Minibinder substitutions against a Streptococcus mutans XerD-like recombinase

A methionine on a beta strand marked this site, with other hydrophobic side chains beside it and charged ones around them. The target was the Tyr recombinase domain of the XerD-like tyrosine recombinase from Streptococcus mutans serotype c, and the binder was an 89-residue minibinder. All structures and binding effects described here were computed, not measured.

Target sequence: PLLTPAYQEVDLSVLYRKIGDSKGQLIALLIVELGLSPSEIIQLKWENIALEFQVLTIVNEKVMRILEIPQLLLPYLEGEHKAVYLFDNKGEAYSRQWLFQKLNYYLASVDLSQMTAQKLREQYIIKEKNKGTAILDLTRKLGLKSPVTLEKYFKN

Starting binder: SRKRILVKFYISLADIINAQFGDFDKDQQESIVDNIKELGAALRSGDEEEAQKYIDSIAFDLDGEIREELKEAFRKFVEELREEAEESS

Predicted starting complex, target first:
């Protein structure tokens, strides 16, 4: 047994099984597959998603980034969308508290009550590192101004 | 494939613009994002002249070194698209 667990991938395979129509599941997938923050998710608009090119654009704190949309997310994003936001509250964005409530309810329903948005974002980082993504590329993918907060994941 | 060439270009475009993006005011940032959206529409319709127009609009506000990097990236992108089309015909 480990005295101090290394940064390891957790089995999150349940996130990829369709269990009802769940906004919480999509939120979890956006975090673990794209590394989006709660604030970015509630602010994401349909106009920032170009499915035909499989990219989406995020502007946050004067940093712009364009991310490739993983194939597995396409079914959640396809179709005709007349709303402004991906998670649309009658033309306005929801609060971060709404997002956490939806996410935590879903995670509890699939026996992942120990997971949080932060831990899901860590899983995105760990998965990208394990795939060989360089720290500076990951810095850009997360929209960070420097790699400092990522250094702990890349140390031996 | 065409999609891989497009994704690669869009990622490069964002990286290049981001070198200066934070120095722009909100109106210029919104204009750049709008030009990227219109660039996408032009590429969807296969209109290279229109796509060049939006690249030129974005490039106009960039410092010379960044501007030239963007123009070169677009030139290479167009070459890759043309080569892909020829191989598929």
């Amino acid at each position: 047994p480990l005295l101090t667990p290394a940064y390891q991938e957790v089995d999150l395979s349940v996130l990829y099984r369709k269990i009802g129509d769940s906004k919480g599941q999509l939120i979890a997938l956006l975090i673990v597959e794209l590394g989006l923050s709660p604030s970015e998710i509630i602010q994401l608009k349909w106009e920032n998603i170009a499915l035909e090119f499989q990219v989406l654009t995020i502007v946050n704190e004067k940093v712009m980034r364009i991310l490739e949309i993983p194939q597995l997310l396409l079914p959640y994003l396809e179709g005709e969308h007349k709303a402004v936001y991906l998670f649309d509250n009658k033309g306005e964005a929801y609060s971060r508290q709404w997002l956490f409530q939806k996410l935590n309810y879903y995670l509890a329903s699939v026996d992942l009550s120990q997971m949080t948005a932060q831990k899901l974002r860590e899983q995105y980082i760990i998965k990208e590192k394990n795939k060989g993504t360089a720290i500076l590329d990951l810095t850009r993918k997360l929209g960070l101004k420097s790699p400092v907060t990522l250094e702990k994941y890349f140390k031996n | 494939s065409r999609k891989r060439i497009l994704v690669k270009f869009y990622i490069s475009l964002a990286d290049i613009i981001n070198a200066q993006f934070g120095d722009f005011d909100k109106d210029q940032q919104e204009s750049i994002v709008d030009n990227i959206k219109e660039l996408g529409a032009a590429l969807r319709s296969g209109d290279e002249e229109e796509a060049q127009k939006y690249i030129d609009s974005i490039a106009f506000d960039l410092d010379g070194e960044i501007r030239e990097e963007l123009k070169e990236a677009f030139r290479k992108f167009v070459e890759e698209l043309r080569e892909e089309a020829e191989e598929s015909s």

The binder's first helix lay across target F53, V55, I66 and the methionine, M64, while its second helix reached target E47 and E52. At each step, a script made substitutions in the current lead, the best binder up to then, and the result was compared with that lead.

The first step combined Y to L at position 10 with V to M at position 33 and gave a predicted gain. On helix 1, leucine kept the tyrosine's contact with target F53 but gave up V55 and I66. On helix 2, valine had only grazed target V59 and M64, whereas the longer methionine rested against both and reached T57. Neither substitution could be credited alone, and both were carried forward.

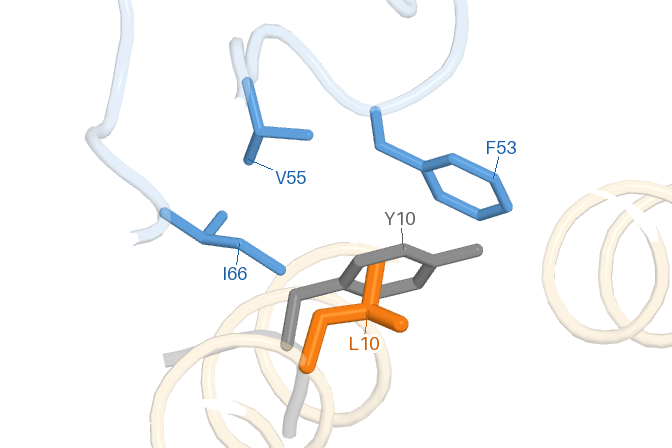
Y to L at position 10 near target F53, V55 and I66, with the old side chain gray, the new one orange and target residues blue. Dashes in these pictures mark polar contacts in a single prediction; the discussion ignores those that don't recur across predictions.

Pairing G to D at position 22 with I to F at position 36 brought a predicted loss. The aspartate touched target K62 but lacked the glycine's backbone hydrogen bond to it. The phenylalanine kept target M64 and added I66, which binder A14 no longer touched. Either the missing bond or crowding by the ring may have been responsible.

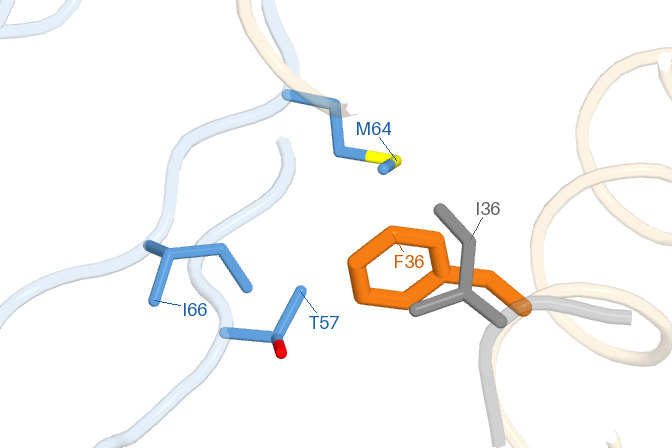
I to F at position 36, with target T57, M64 and I66.

A large predicted loss followed I to Y at position 11 together with D to P at position 15. The isoleucine had leaned on target E68, and the aspartate had formed a salt bridge with target R140. The variant could not be placed reliably. Proline probably disrupted helix 1, though the bulky tyrosine or the lost charge could also have contributed.

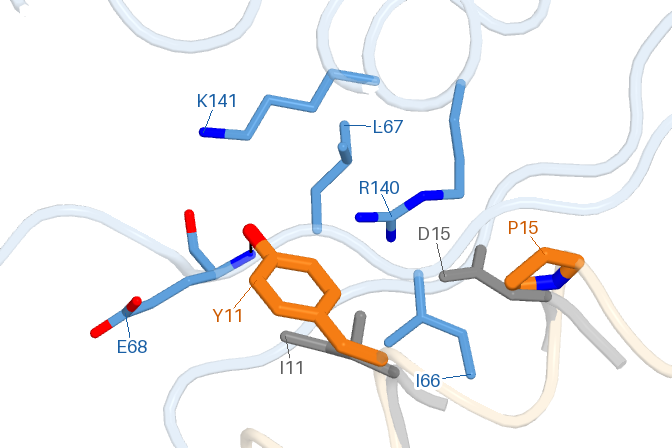
I to Y at position 11 and D to P at position 15, with target I66, E68 and R140.

K to D at position 37, on helix 2, produced a predicted loss. The lysine had made a salt bridge with target E47, while the aspartate found no lasting partner, as might be expected of a short acid facing another acid.

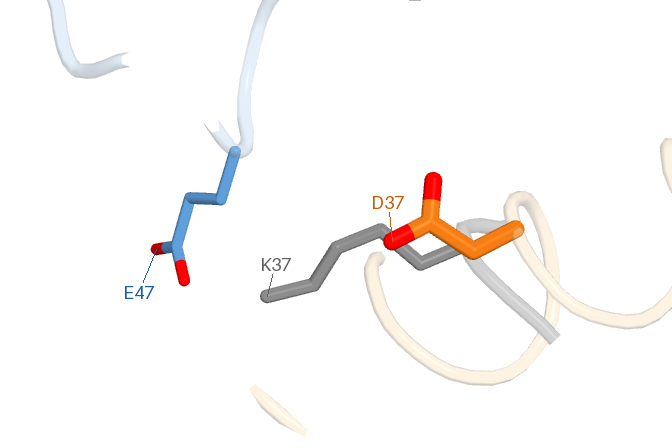
K to D at position 37, with target E47.

N to G at position 18 left predicted binding about level and was not kept. The asparagine had hydrogen-bonded to the backbone of target M64, and glycine did so through its own backbone, which may have compensated.

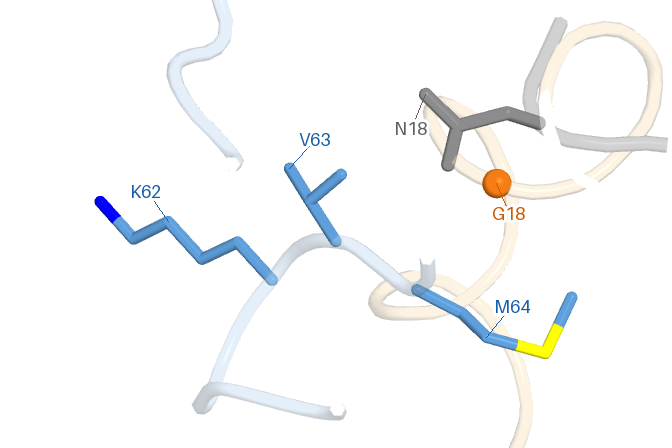
N to G at position 18, with target K62, V63 and M64.

A to G at position 14 yielded a predicted gain and entered the current lead. The alanine had pressed against target I66, whereas glycine only brushed M64 and I66. Elsewhere, binder R4 gained a salt bridge to target E68 and binder N18 settled against target M64, although binder K3, I11 and M33 lost some packing. Glycine usually destabilizes a helix, but removing the methyl group may have let this one sit better against the strand.

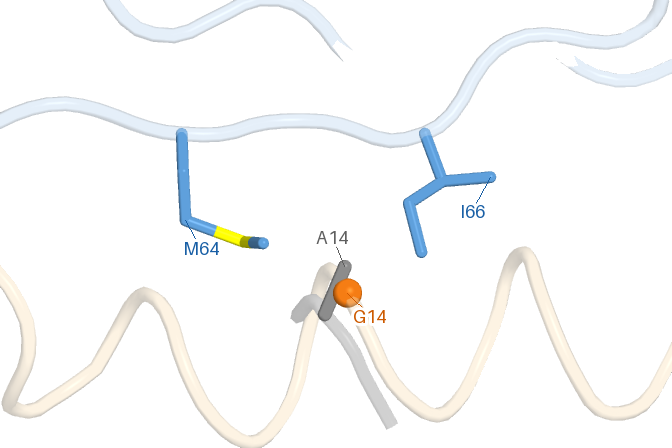
A to G at position 14, with target M64 and I66.

Repeated on this new lead, N to G at position 18 gave a predicted loss. Glycine again bonded to the backbone of target M64, but this time the asparagine's packing there was forfeited, along with a backbone hydrogen bond from binder F24 to target K62. The side chain apparently mattered more once position 14 was glycine.

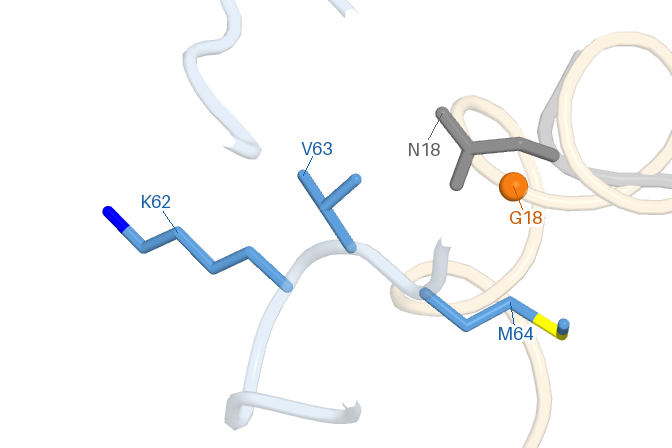
N to G at position 18, beside target K62, V63 and M64.

The next step, D to I at position 15 with I to N at position 17, ended in a predicted loss. I15 touched target R140 but could not pair with its charge, and the polar N17 scarcely reached target M64, where isoleucine had packed. Each substitution removed a chemically well-matched contact, so either could have been at fault.

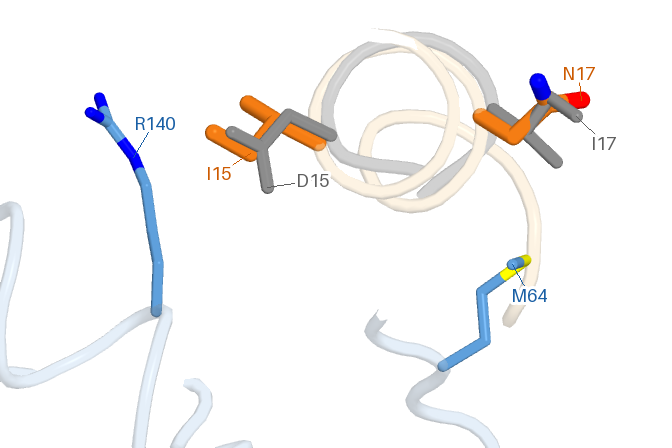
D to I at position 15 and I to N at position 17, with target M64 and R140.

F to L at position 21 caused a large predicted loss. From helix 1, the phenylalanine ring had lain against target V59, K62, V63 and M64. With leucine, no dependable binding arrangement emerged, suggesting that hydrophobicity alone was not enough here.

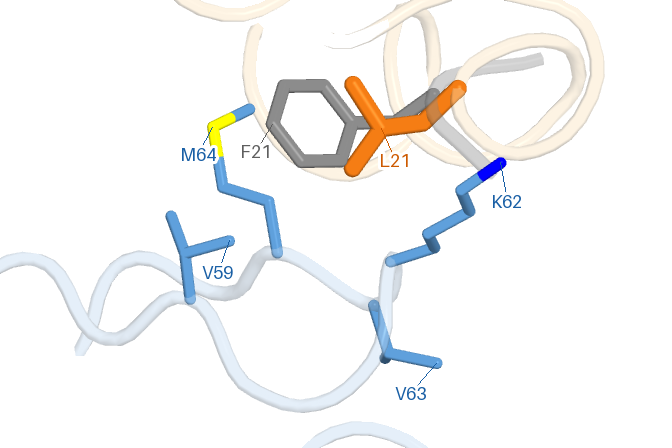
F to L at position 21, with target V59, K62, V63 and M64.

For G to W at position 14, the predicted loss was also large. Glycine had sat just within reach of target M64 and I66, and the tryptophan variant had no trustworthy placement. Since glycine had outperformed even alanine, there was probably no room for an indole ring.

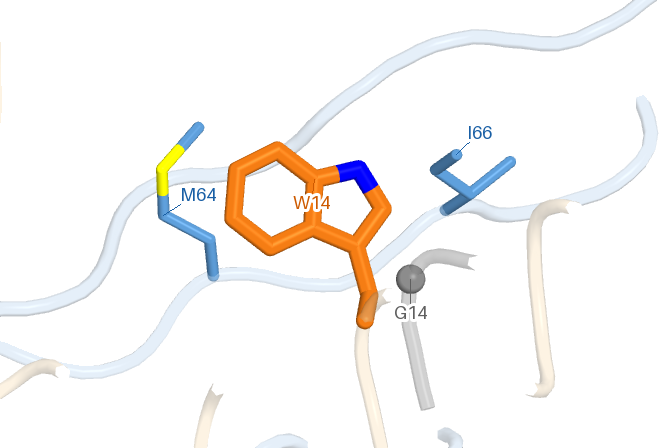
G to W at position 14, with target M64 and I66.

Combining L to Q at position 10 with N to L at position 18 led to a large predicted loss. A polar side chain replaced the leucine that had touched target F53, and one unable to hydrogen-bond replaced the asparagine at target M64. The modelled complex was too uncertain to interpret, and the two effects could not be separated.

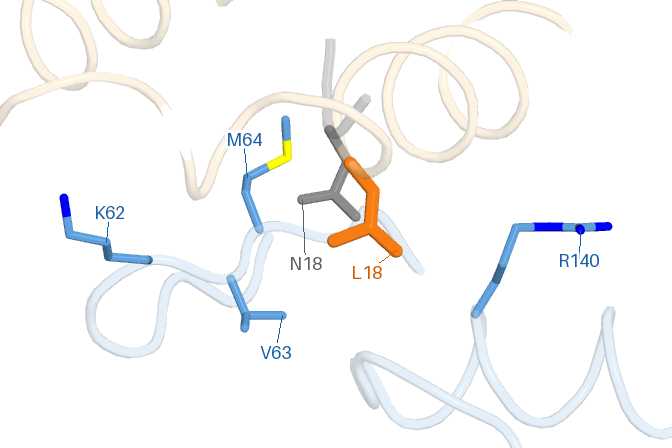
N to L at position 18, with target K62, V63, M64 and R140.

F to V at position 21 registered a predicted loss. Valine held on to target V63 and M64 but not V59 or K62, and binder R4 lost its salt bridge. Reduced coverage was a plausible cause, though the contacts did not explain why valine fared less badly than the larger leucine.

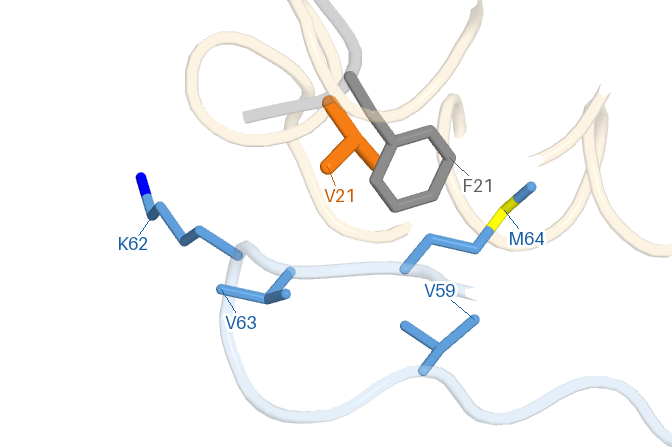
F to V at position 21, with target V59, K62, V63 and M64.

A predicted loss also came from L to V at position 10. The side chain exchanged target F53 for V55 and I66. This suggested that F53 was the more valuable partner, although valine's poorer fit to helical backbones may have played a part.

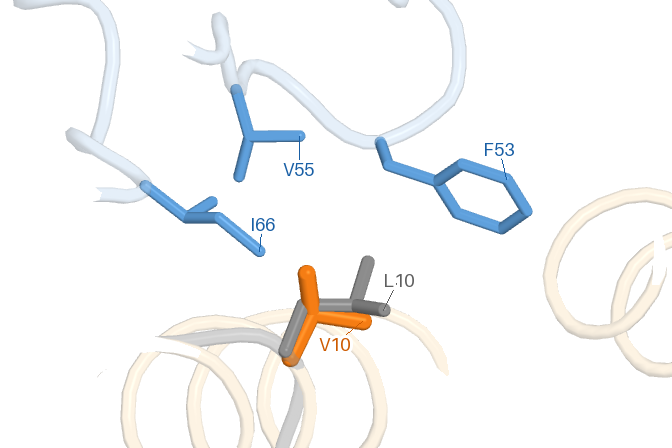
L to V at position 10, with target F53, V55 and I66.

R to Y at position 44, on helix 2, made essentially no predicted difference, and the current lead stood. Tyrosine gave up the salt bridge to target E52 but still touched that residue and also met F53, perhaps an even trade.

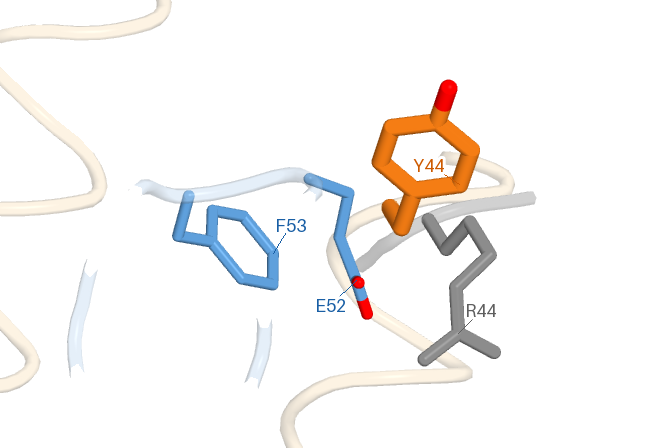
R to Y at position 44, with target E52 and F53.

R to E at position 44 was likewise neutral in the prediction and was not adopted. Glutamate stayed against target E52 despite their like charges. Tolerance of both tyrosine and a reversed charge implied that the original salt bridge contributed little.

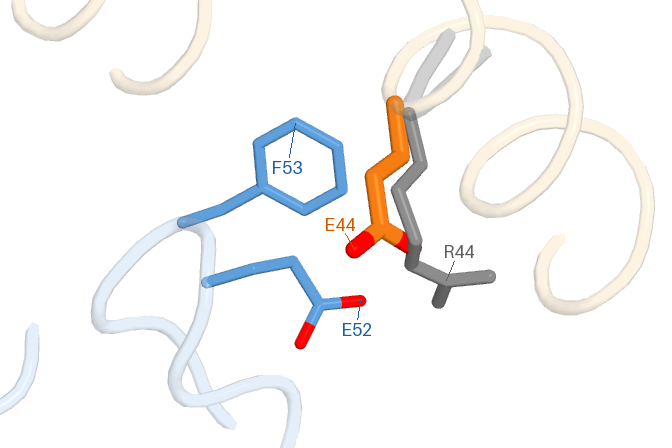
R to E at position 44, with target E52 and F53.

F to W at position 21 produced a large predicted gain and was kept. Tryptophan preserved the packing against target V59, K62, V63 and M64 and added a hydrogen bond to the backbone of N60. Binder Q29 also bonded to the backbone of target E61, while binder G22 and F24 lost their backbone bonds to target K62. The indole probably suited this strand and loop because it offered both a broad aromatic face and an NH donor.

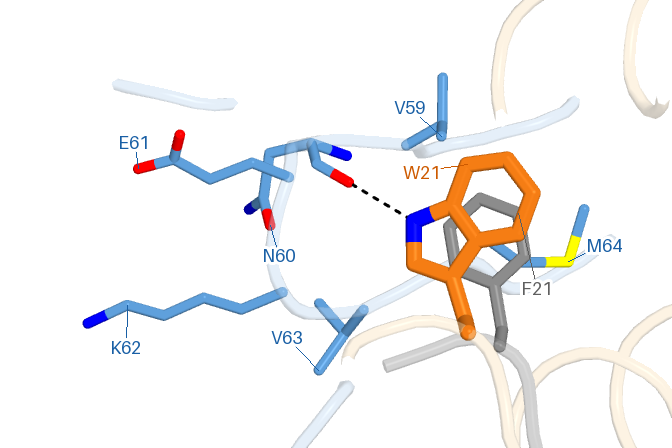
F to W at position 21, with target V59 through M64.

That design was the best overall, with a large predicted gain over the start and a confidently modelled interface. It carried Y to L at position 10, A to G at position 14, F to W at position 21 and V to M at position 33.

Final binder: SRKRILVKFLISLGDIINAQWGDFDKDQQESIMDNIKELGAALRSGDEEEAQKYIDSIAFDLDGEIREELKEAFRKFVEELREEAEESS

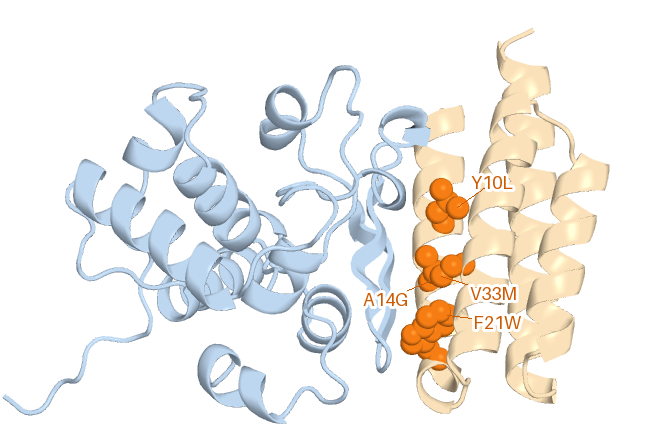
The final complex, with the target pale blue, the binder pale orange and side chains that differ from the start as orange spheres.

The predictions favored a binder with a large aromatic at position 21, preferably tryptophan, covering the target patch from V59 to M64. Along the same helix they favored glycine at 14, leucine at 10 against target F53, and asparagine at 18 bonded to the backbone of target M64. Aspartate at 15 facing target R140, isoleucine at 17 on target M64 and methionine at 33 on target V59 were supported only by paired substitutions. Lysine was preferred to aspartate at 37, although its salt bridge was absent from the final interface, and position 44 was tolerant. The things to avoid were leucine or valine at 21, bulk at 14, valine at 10, glycine at both 14 and 18 and, less certainly, proline within helix 1 or polar replacements for its hydrophobic contacts.